Engineer: The target is pyrroline-5-carboxylate reductase from Flavobacteriaceae: MKVLVIGAGNMGLTYAEGMSKSKLLKKKNIMVLDKSEEKLQALHKIAHFDAFDALEDCVPKADIIFVAVKPYHAEDVFKSIQALVKPQQIIISIMQV
The starting antibody Fv is: VH: EVQLQQSGAELVRPGALVKLSCKASGFTFSRSIMHWVKQRPEQGLEWIGRIFIIIDNIIYDPKFQGKASITADTSSNTAYLQLSSLTSEDTAVYYCARPLDLISPFYLAYWGQGTSVTVSS VL: DIQMTQSPASLSVSVGETVTITCRASENIYNVLAWYQQKQGKSPQLLVYAASNLADGVPSRFSGSGSGTQYSLKINSLQSEDFGNYYCQHGDFLSPWTFGGGTKLEIK

Folding the sequences together gives this model.
Amino acid sequence: MKVLVIGAGNMGLTYAEGMSKSKLLKKKNIMVLDKSEEKLQALHKIAHFDAFDALEDCVPKADIIFVAVKPYHAEDVFKSIQALVKPQQIIISIMQV
Amino acid sequence: EVQLQQSGAELVRPGALVKLSCKASGFTFSRSIMHWVKQRPEQGLEWIGRIFIIIDNIIYDPKFQGKASITADTSSNTAYLQLSSLTSEDTAVYYCARPLDLISPFYLAYWGQGTSVTVSS
Amino acid sequence: DIQMTQSPASLSVSVGETVTITCRASENIYNVLAWYQQKQGKSPQLLVYAASNLADGVPSRFSGSGSGTQYSLKINSLQSEDFGNYYCQHGDFLSPWTFGGGTKLEIK
Repeated sequence: MKVLVIGAGNMGLTYAEGMSKSKLLKKKNIMVLDKSEEKLQALHKIAHFDAFDALEDCVPKADIIFVAVKPYHAEDVFKSIQALVKPQQIIISIMQV
Repeated sequence: EVQLQQSGAELVRPGALVKLSCKASGFTFSRSIMHWVKQRPEQGLEWIGRIFIIIDNIIYDPKFQGKASITADTSSNTAYLQLSSLTSEDTAVYYCARPLDLISPFYLAYWGQGTSVTVSS
Repeated sequence: DIQMTQSPASLSVSVGETVTITCRASENIYNVLAWYQQKQGKSPQLLVYAASNLADGVPSRFSGSGSGTQYSLKINSLQSEDFGNYYCQHGDFLSPWTFGGGTKLEIK
């Protein structure tokens, strides 16, 4: 099972860390996406999660997708992944709608 | 139609254990989140915990750590709440509840009918 | 953990009056707030989600408002079926959820 967290801010990383403590998930099964080069470099230094900067490289691989961006960005994220997602994928927003 | 059917009332002795059930229908149980809420007589609502079923990820309120155990059985579409070492403080109605949806997961739109647990000596 | 302070604890009003119930969070909750109605002997029912959105089937005389730490539920032109208990609630995905202490709404 593969999990994608879209957004590597403090909230997104907190959720990735919390989920890695589940008995069904390990850190190798958790992908994190952010478009910020600074946040991606921080993720690579941690070396715990698979880090991505492009939705097409990670969205199709995920079983569960957490949208961990602020509400005013969430609509854009949903639009951007619309062509990539499949019916069997579970999409969860962890910010208010 | 989303339905959450809870098990029947329980009358139990102090120190005993009880396991409450919440059978789900009208949605994909394995892809959902189930919450448990306690309400003592003439008192407010207390959140016990929740399970994200597909990853078996469980969170409890610290007040219920060691008291409550939340599980789910995807083969029977049933969530369970187990309460141990029962005391008079555990006398309450217990609800299972499901979020509105996974895009709006912080709001409990669907509730079971509740299970009354009475702990008496 | 975030605390939710709900007021008033009880309220006695007449049919046709307008009622406001308030909920204060101990910190900014970014509109992640629900309101529930519970009639005697029944399960809670979701009235409002995300501070201001009415749940399906909820009469338009109910409205939610607020931001930051201060939130309100307003009932215009109170009806006899509106008596009962009202609860606010905040939660997130990885932390314990918190209900307000409740407001008992009694019809005079």

Analyst: Every structure and outcome here is a computed prediction, not a measurement.

Engineer: Each chain is numbered sequentially, with H: and L: marking the antibody's heavy and light chains and target residues unprefixed. The first candidate combines H:F52P and L:N53H. H:F52 rests against F66 and I92, while L:N53 has no consistent contact. I claim it binds better than the start. Agree or disagree?

Analyst: Disagree; it is predicted to bind far worse, with no reliable placement. Proline probably removes useful ring packing and distorts CDR-H2. The start remains the current lead.

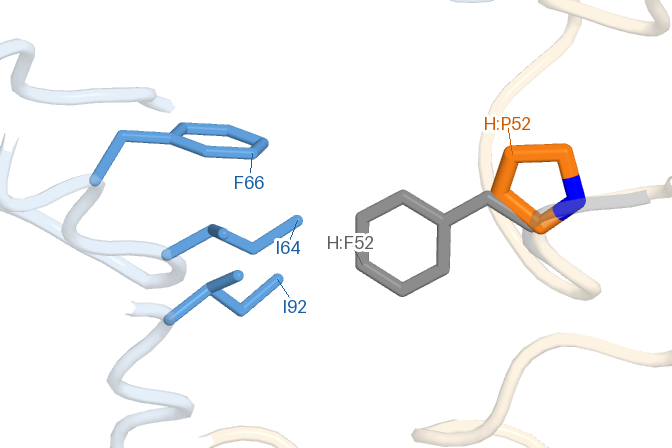
H:F52P overlaid on the earlier pose, with the old side chain gray, the new one orange, and target residues I64, F66 and I92 blue. Throughout, dashed lines are the polar contacts of just the one model drawn; a bond that most other predictions lack is treated as absent in the text.

Engineer: Next come H:I55L and L:L94F. H:I55 touches L25 and hydrogen-bonds to S22 through its backbone; L:L94 meets T14 and Y15. True or false: this outperforms the current lead.

Analyst: True, as modelled, and both substitutions carry forward. H:L55 keeps those contacts and adds I64, L:F94 lies against Y15 and M19, and L:D92 gains a hydrogen bond to Y15. Fuller hydrophobic packing may explain the gain.

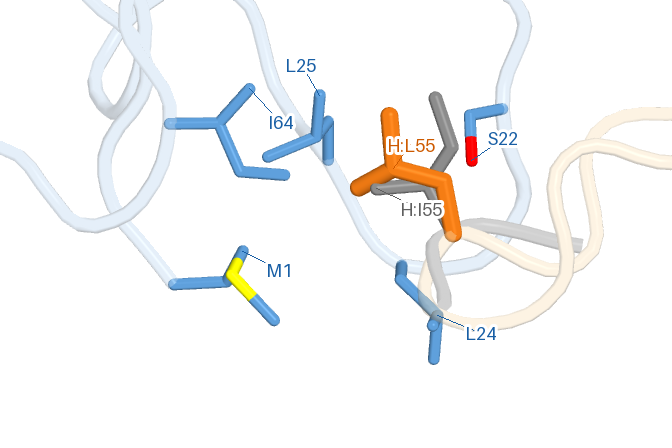
H:I55L beside S22, L25 and I64.

Engineer: H:R31 hydrogen-bonds to the backbone of Q88 and Q89 and leans on Q88 and I90; H:D56 grazes L24. How do H:R31G and H:D56F affect complex formation?

Analyst: It is predicted to be strongly disfavoured, and no dependable pose emerges. Glycine offers neither arginine's side-chain hydrogen bonds nor its packing, a likely cost, though H:D56F may contribute.

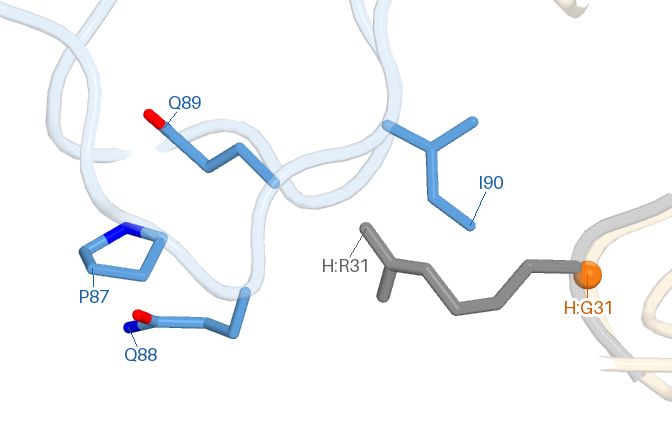
H:R31G beside Q88, Q89 and I90.

Engineer: H:F52 contacts I64 and I92, and H:I103 contacts F78 and I91. Suppose I call H:F52Y with H:I103M a better binder. Do you agree?

Analyst: No, predicted binding is far worse, and the pose is uncertain. These nonpolar patches may tolerate a hydroxyl or a more flexible side chain poorly.

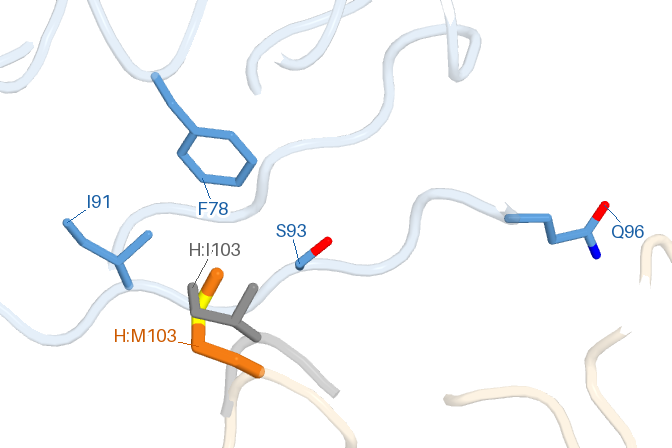
H:I103M near F78 and I91.

Engineer: Consider H:L102R with L:D92P. H:L102 touches I92 and pairs backbone to backbone with S93; L:D92 hydrogen-bonds to Y15. True or false: this beats the current lead.

Analyst: False, it is expected to underperform, with no clear placement. Arginine brings charge to a hydrophobic strand and proline cannot keep aspartate's hydrogen bond, so either could hurt.

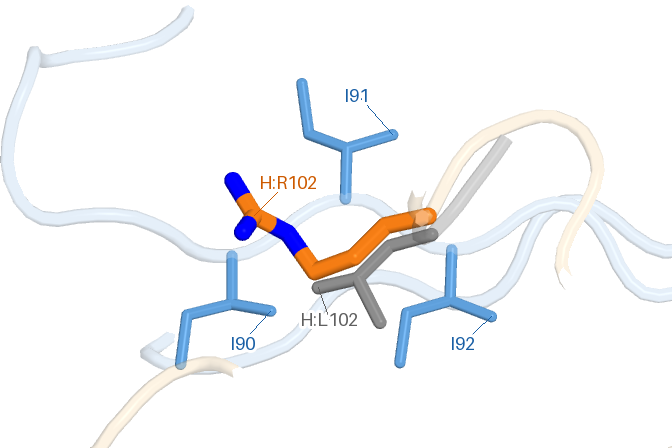
H:L102R alongside I90, I91 and I92.

Engineer: H:Y107 has no stable contact, while L:F94 sits against Y15 and M19. Predict the effect of H:Y107F with L:F94G.

Analyst: Complex formation is predicted to be about unchanged, so the current lead stays. H:F107 brushes Q96, L:G94 scarcely reaches Y15, and L:D92 loses its Y15 bond, while H:F106 gains M95. The ring at L:94 seems dispensable here, or its loss is compensated.

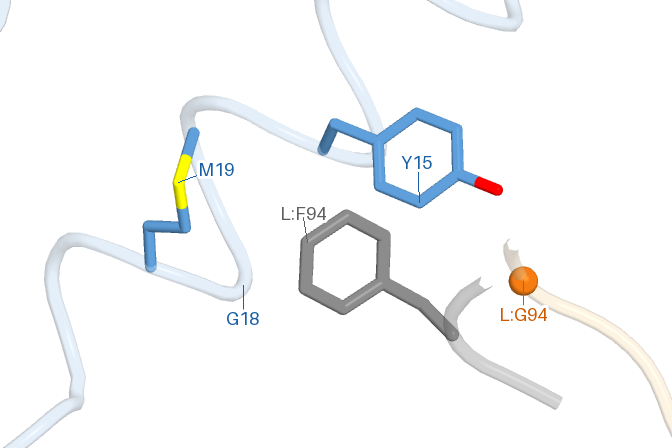
L:F94G near Y15, G18 and M19.

Engineer: H:N57 only skims G18 and S22, and H:Y107 has no regular partner. My claim is that H:N57K with H:Y107V binds better. Agree?

Analyst: Disagree; it is predicted to bind far worse and finds no convincing pose. Those sparse contacts do not explain so large a loss.

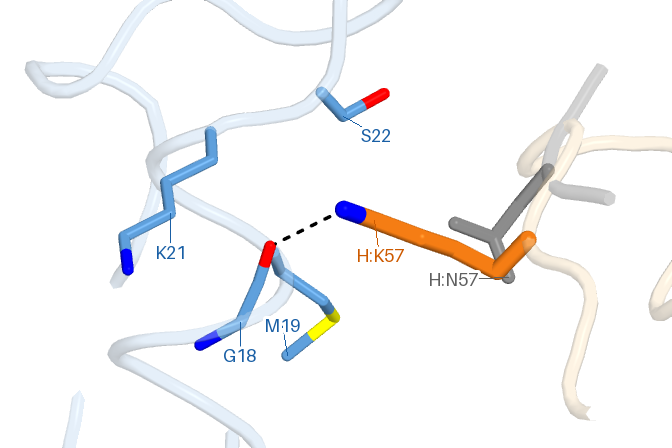
H:N57K near G18, K21 and S22.

Engineer: In CDR-H3, H:P105 lightly touches I92 and S93, and H:F106 rests on I94. True or false: H:P105N with H:F106P outperforms the current lead.

Analyst: True, by prediction, and it becomes the current lead. H:N105 hydrogen-bonds to the S93 backbone, while H:P106 has no lasting contact. L:D92 bonds to the M95 backbone, and L:F94 adds F66 and I94. Moving the proline may reshape the loop while supplying an amide suited to the strand's backbone.

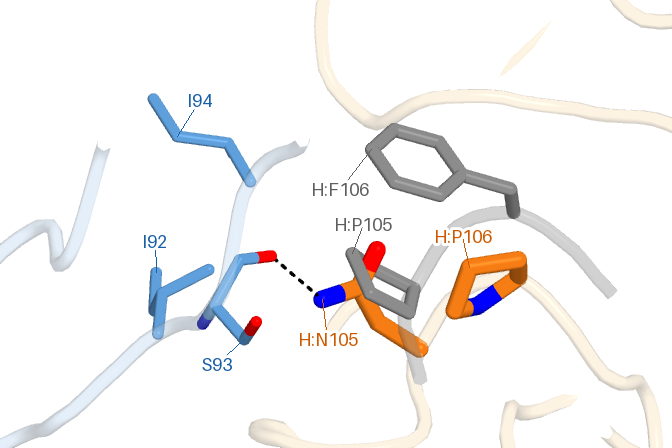
H:P105N and H:F106P along I92, S93 and I94.

Engineer: What do H:P99D and H:N105I do to complex formation? H:P99 makes no persistent contact, and H:N105 has that bond to S93.

Analyst: It is predicted to be disfavoured. Neither new residue engages the target steadily, although H:S104 gains a backbone pairing with I91. Isoleucine's side chain cannot hydrogen-bond, which plausibly matters, but the aspartate could also disturb the loop.

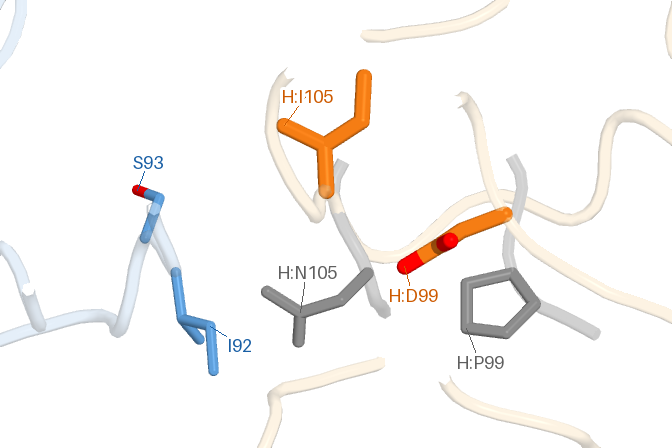
H:N105I and H:P99D with I92 and S93.

Engineer: Take H:R31W with L:F94W. H:R31 holds Q88, Q89 and I90; L:F94 touches Y15, M19, F66 and I94. I say this binds better. Agree or disagree?

Analyst: Disagree; computed binding is far worse, with no trustworthy pose. Tryptophan probably cannot reproduce arginine's bonds to the target backbone, and it may crowd either site.

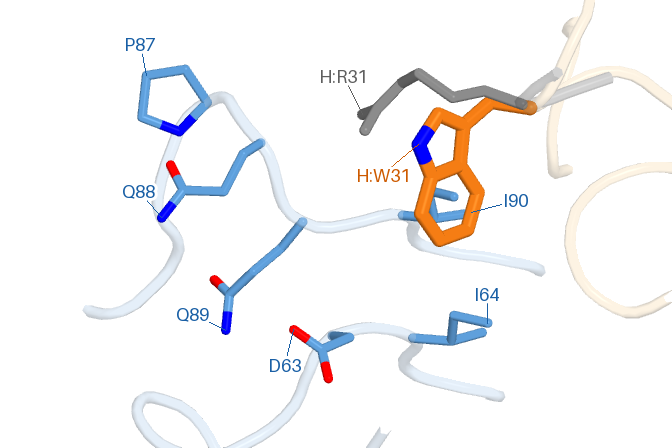
H:R31W overlaid on the earlier pose near Q88, Q89 and I90.

Engineer: H:L55I and L:F94L restore starting residues. H:L55 now contacts L25, I64 and F66, and L:F94 still meets Y15, M19, F66 and I94. True or false: reverting outperforms the current lead.

Analyst: False, it is predicted to underperform. H:I55 makes only glancing contacts. L:L94 meets M11, Y15 and I94, and both H:N57 and L:F93 pick up Y15. Leucine's shape may fit better at H:55, though that substitution is not isolated.

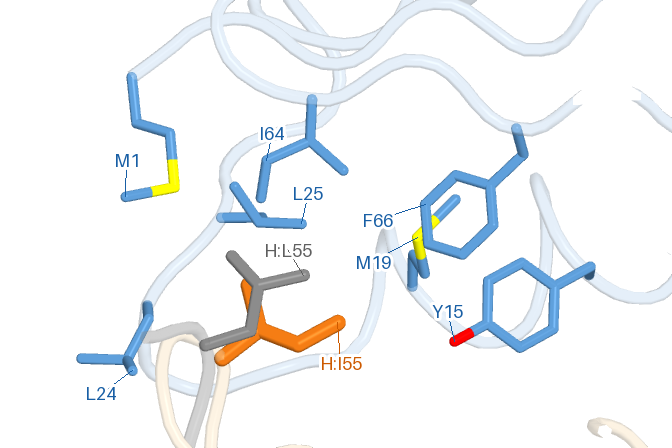
H:L55I among L25, I64 and F66.

Engineer: H:P106 lacks a steady partner, and L:F94 covers that same patch around Y15. Predict the outcome of H:P106F with L:F94T.

Analyst: Complex formation is predicted to be favoured, and both substitutions carry forward. H:F106 lies across S93, I94 and M95, and L:T94 touches M11 and Y15. H:N57 hydrogen-bonds to Y15, L:F93 packs against it, and the H:I103 backbone bonds to S93. These gains apparently outweigh L:Y30 losing V97 and L:D92 losing M95. The smaller threonine may give its neighbours room around Y15.

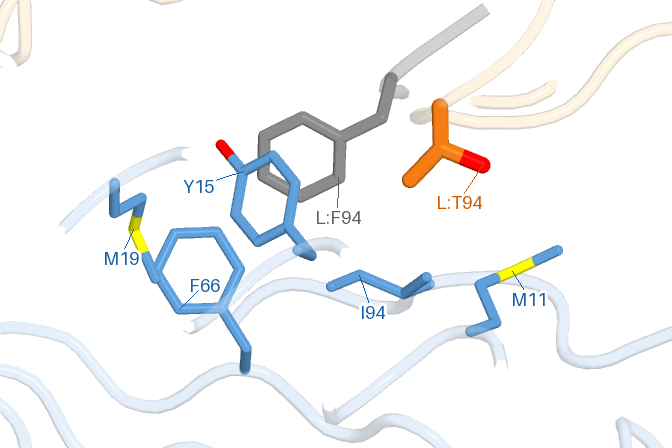
L:F94T near M11, Y15 and M19.

Engineer: Now H:N57F and H:F106N, replacing the amide bonded to Y15 and the ring across S93, I94 and M95. Would you agree that this binds better?

Analyst: No, it is modelled as far worse. H:F57 contacts Y15, G18 and M19, and H:N106 bonds to the I94 and Q96 backbone. Despite further gains nearby, H:R31 loses its Q88 bond, H:I54 its I90 packing and H:L102 its S93 pairing. The new contacts may come at the price of shifting the antibody along the strand.

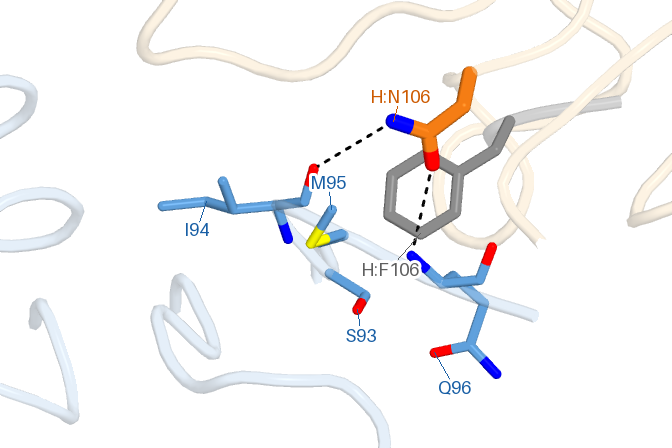
H:F106N beside I94, M95 and Q96.

Engineer: H:I33 rests on I92, and H:I54 on M1 and I90. True or false: H:I33A with H:I54L beats the current lead.

Analyst: False; it is predicted to fall far short, without a settled pose. Alanine likely leaves a gap over I92, and leucine's different branching may fit I90 less well.

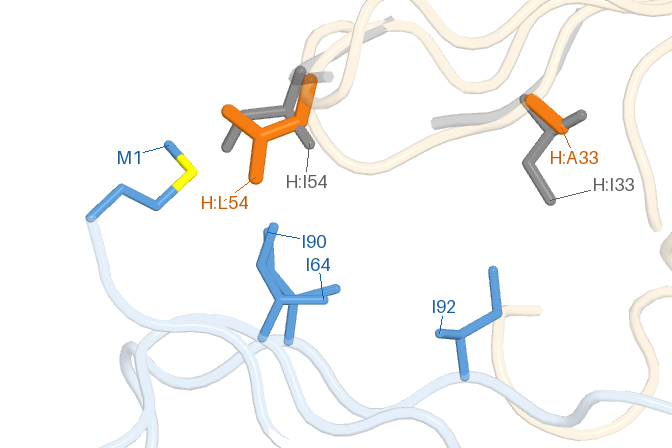
H:I54L and H:I33A overlaid on the earlier pose near M1, I90 and I92.

Engineer: H:L102 touches I92, and both it and H:N105 hydrogen-bond to the S93 backbone. How does complex formation respond to H:L102Q with H:N105V?

Analyst: It is predicted to be strongly disfavoured, with no reliable arrangement. The chemistry looks mismatched at both sites: a polar group replaces hydrophobic packing, and a nonpolar group replaces a hydrogen-bonding amide.

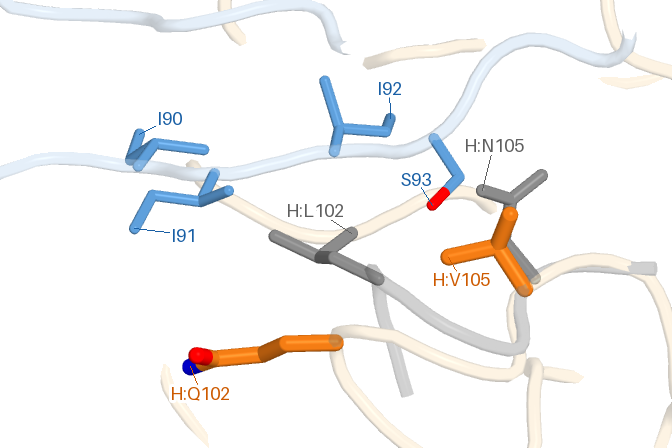
H:L102Q and H:N105V overlaid on the earlier pose beside I92 and S93.

Engineer: H:R31 bonds to Q88 and Q89 and touches I90; L:F93 contacts Y15, F66, I92 and I94. I claim H:R31T with L:F93I is a better binder. Agree?

Analyst: Disagree; expected binding is far worse. H:T31 keeps I90 without the hydrogen bonds, and L:I93 keeps only Y15 and I94. H:I54 also loses I90, and H:N57 its Y15 bond. Both replacements seem too short to reach all the old partners.

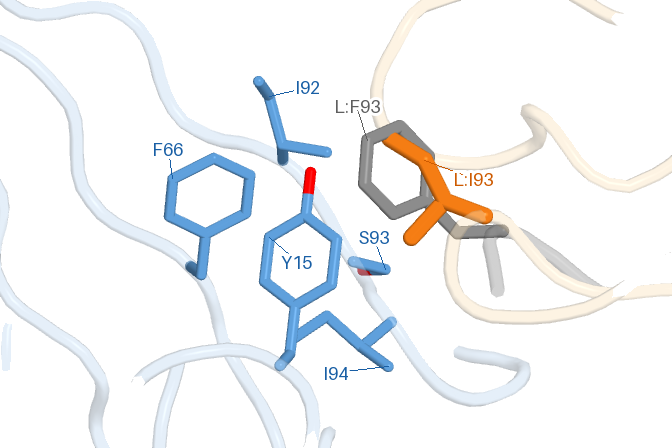
L:F93I among Y15, F66, I92 and I94.

Engineer: H:F52 covers I64, F66 and I92, while L:F93 spans Y15, F66, I92 and I94. True or false: H:F52I with L:F93W outperforms the current lead.

Analyst: False, it is predicted to underperform by a wide margin. H:I52 merely brushes Y15, F66 and I92, and L:W93 retains all but F66. H:I54 gains I64, but the hydrogen bonds from H:N57 to Y15 and H:I103 to S93 disappear. Poorer coverage of F66 is a plausible cause.

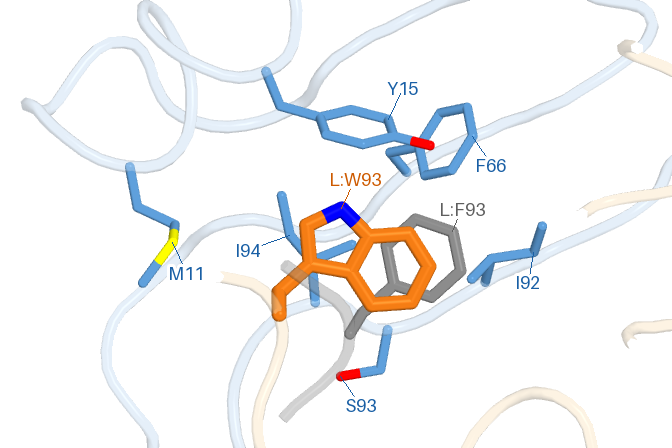
L:F93W among Y15, F66, I92 and I94.

Engineer: Predict the effect of H:F52K with H:L102W. H:F52 sits on I64, F66 and I92; H:L102 touches I92 and pairs with S93.

Analyst: Complex formation is predicted to be strongly disfavoured, and the placement is unresolved. Lysine would put charge on a nonpolar patch, and tryptophan may be too bulky to let the backbones pair.

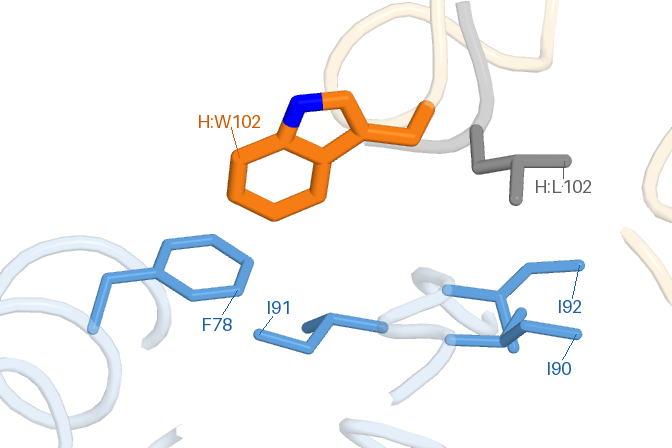
H:L102W overlaid on the earlier pose near F78, I90, I91 and I92.

Engineer: Which design is best overall?

Analyst: The one carrying H:I55L, H:P105N and L:L94T relative to the start: VH: EVQLQQSGAELVRPGALVKLSCKASGFTFSRSIMHWVKQRPEQGLEWIGRIFIILDNIIYDPKFQGKASITADTSSNTAYLQLSSLTSEDTAVYYCARPLDLISNFYLAYWGQGTSVTVSS VL: DIQMTQSPASLSVSVGETVTITCRASENIYNVLAWYQQKQGKSPQLLVYAASNLADGVPSRFSGSGSGTQYSLKINSLQSEDFGNYYCQHGDFTSPWTFGGGTKLEIK
It is predicted to bind far better than the start, with moderate confidence in its interface.

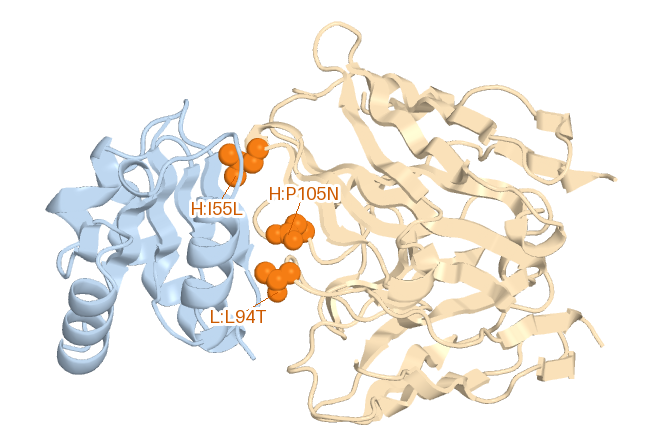
The final complex, with the target pale blue, the binder pale orange, and side chains that differ from the start as orange spheres.

Engineer: What does this target want from a binder?

Analyst: The predictions favour close hydrophobic coverage of the strands bearing I64, F66 and I90 through I94. That means phenylalanine at H:52 and L:93, isoleucine at H:33, H:54 and H:103, and leucine at H:55 and H:102. They also favour hydrogen bonds around that patch: arginine at H:31 to the Q88 and Q89 backbone, asparagine at H:57 to Y15, and asparagine at H:105 joining the CDR-H3 backbone at S93.

L:94 and H:106 are more adaptable, with threonine and phenylalanine the preferred combination among those tried. Because substitutions come in pairs, each single-position preference is an inference. Still, the predictions argue against putting charged or polar side chains at H:52 or H:102, replacing H:R31, swapping out those asparagines, or assuming that any hydrophobic residue will fit where another does.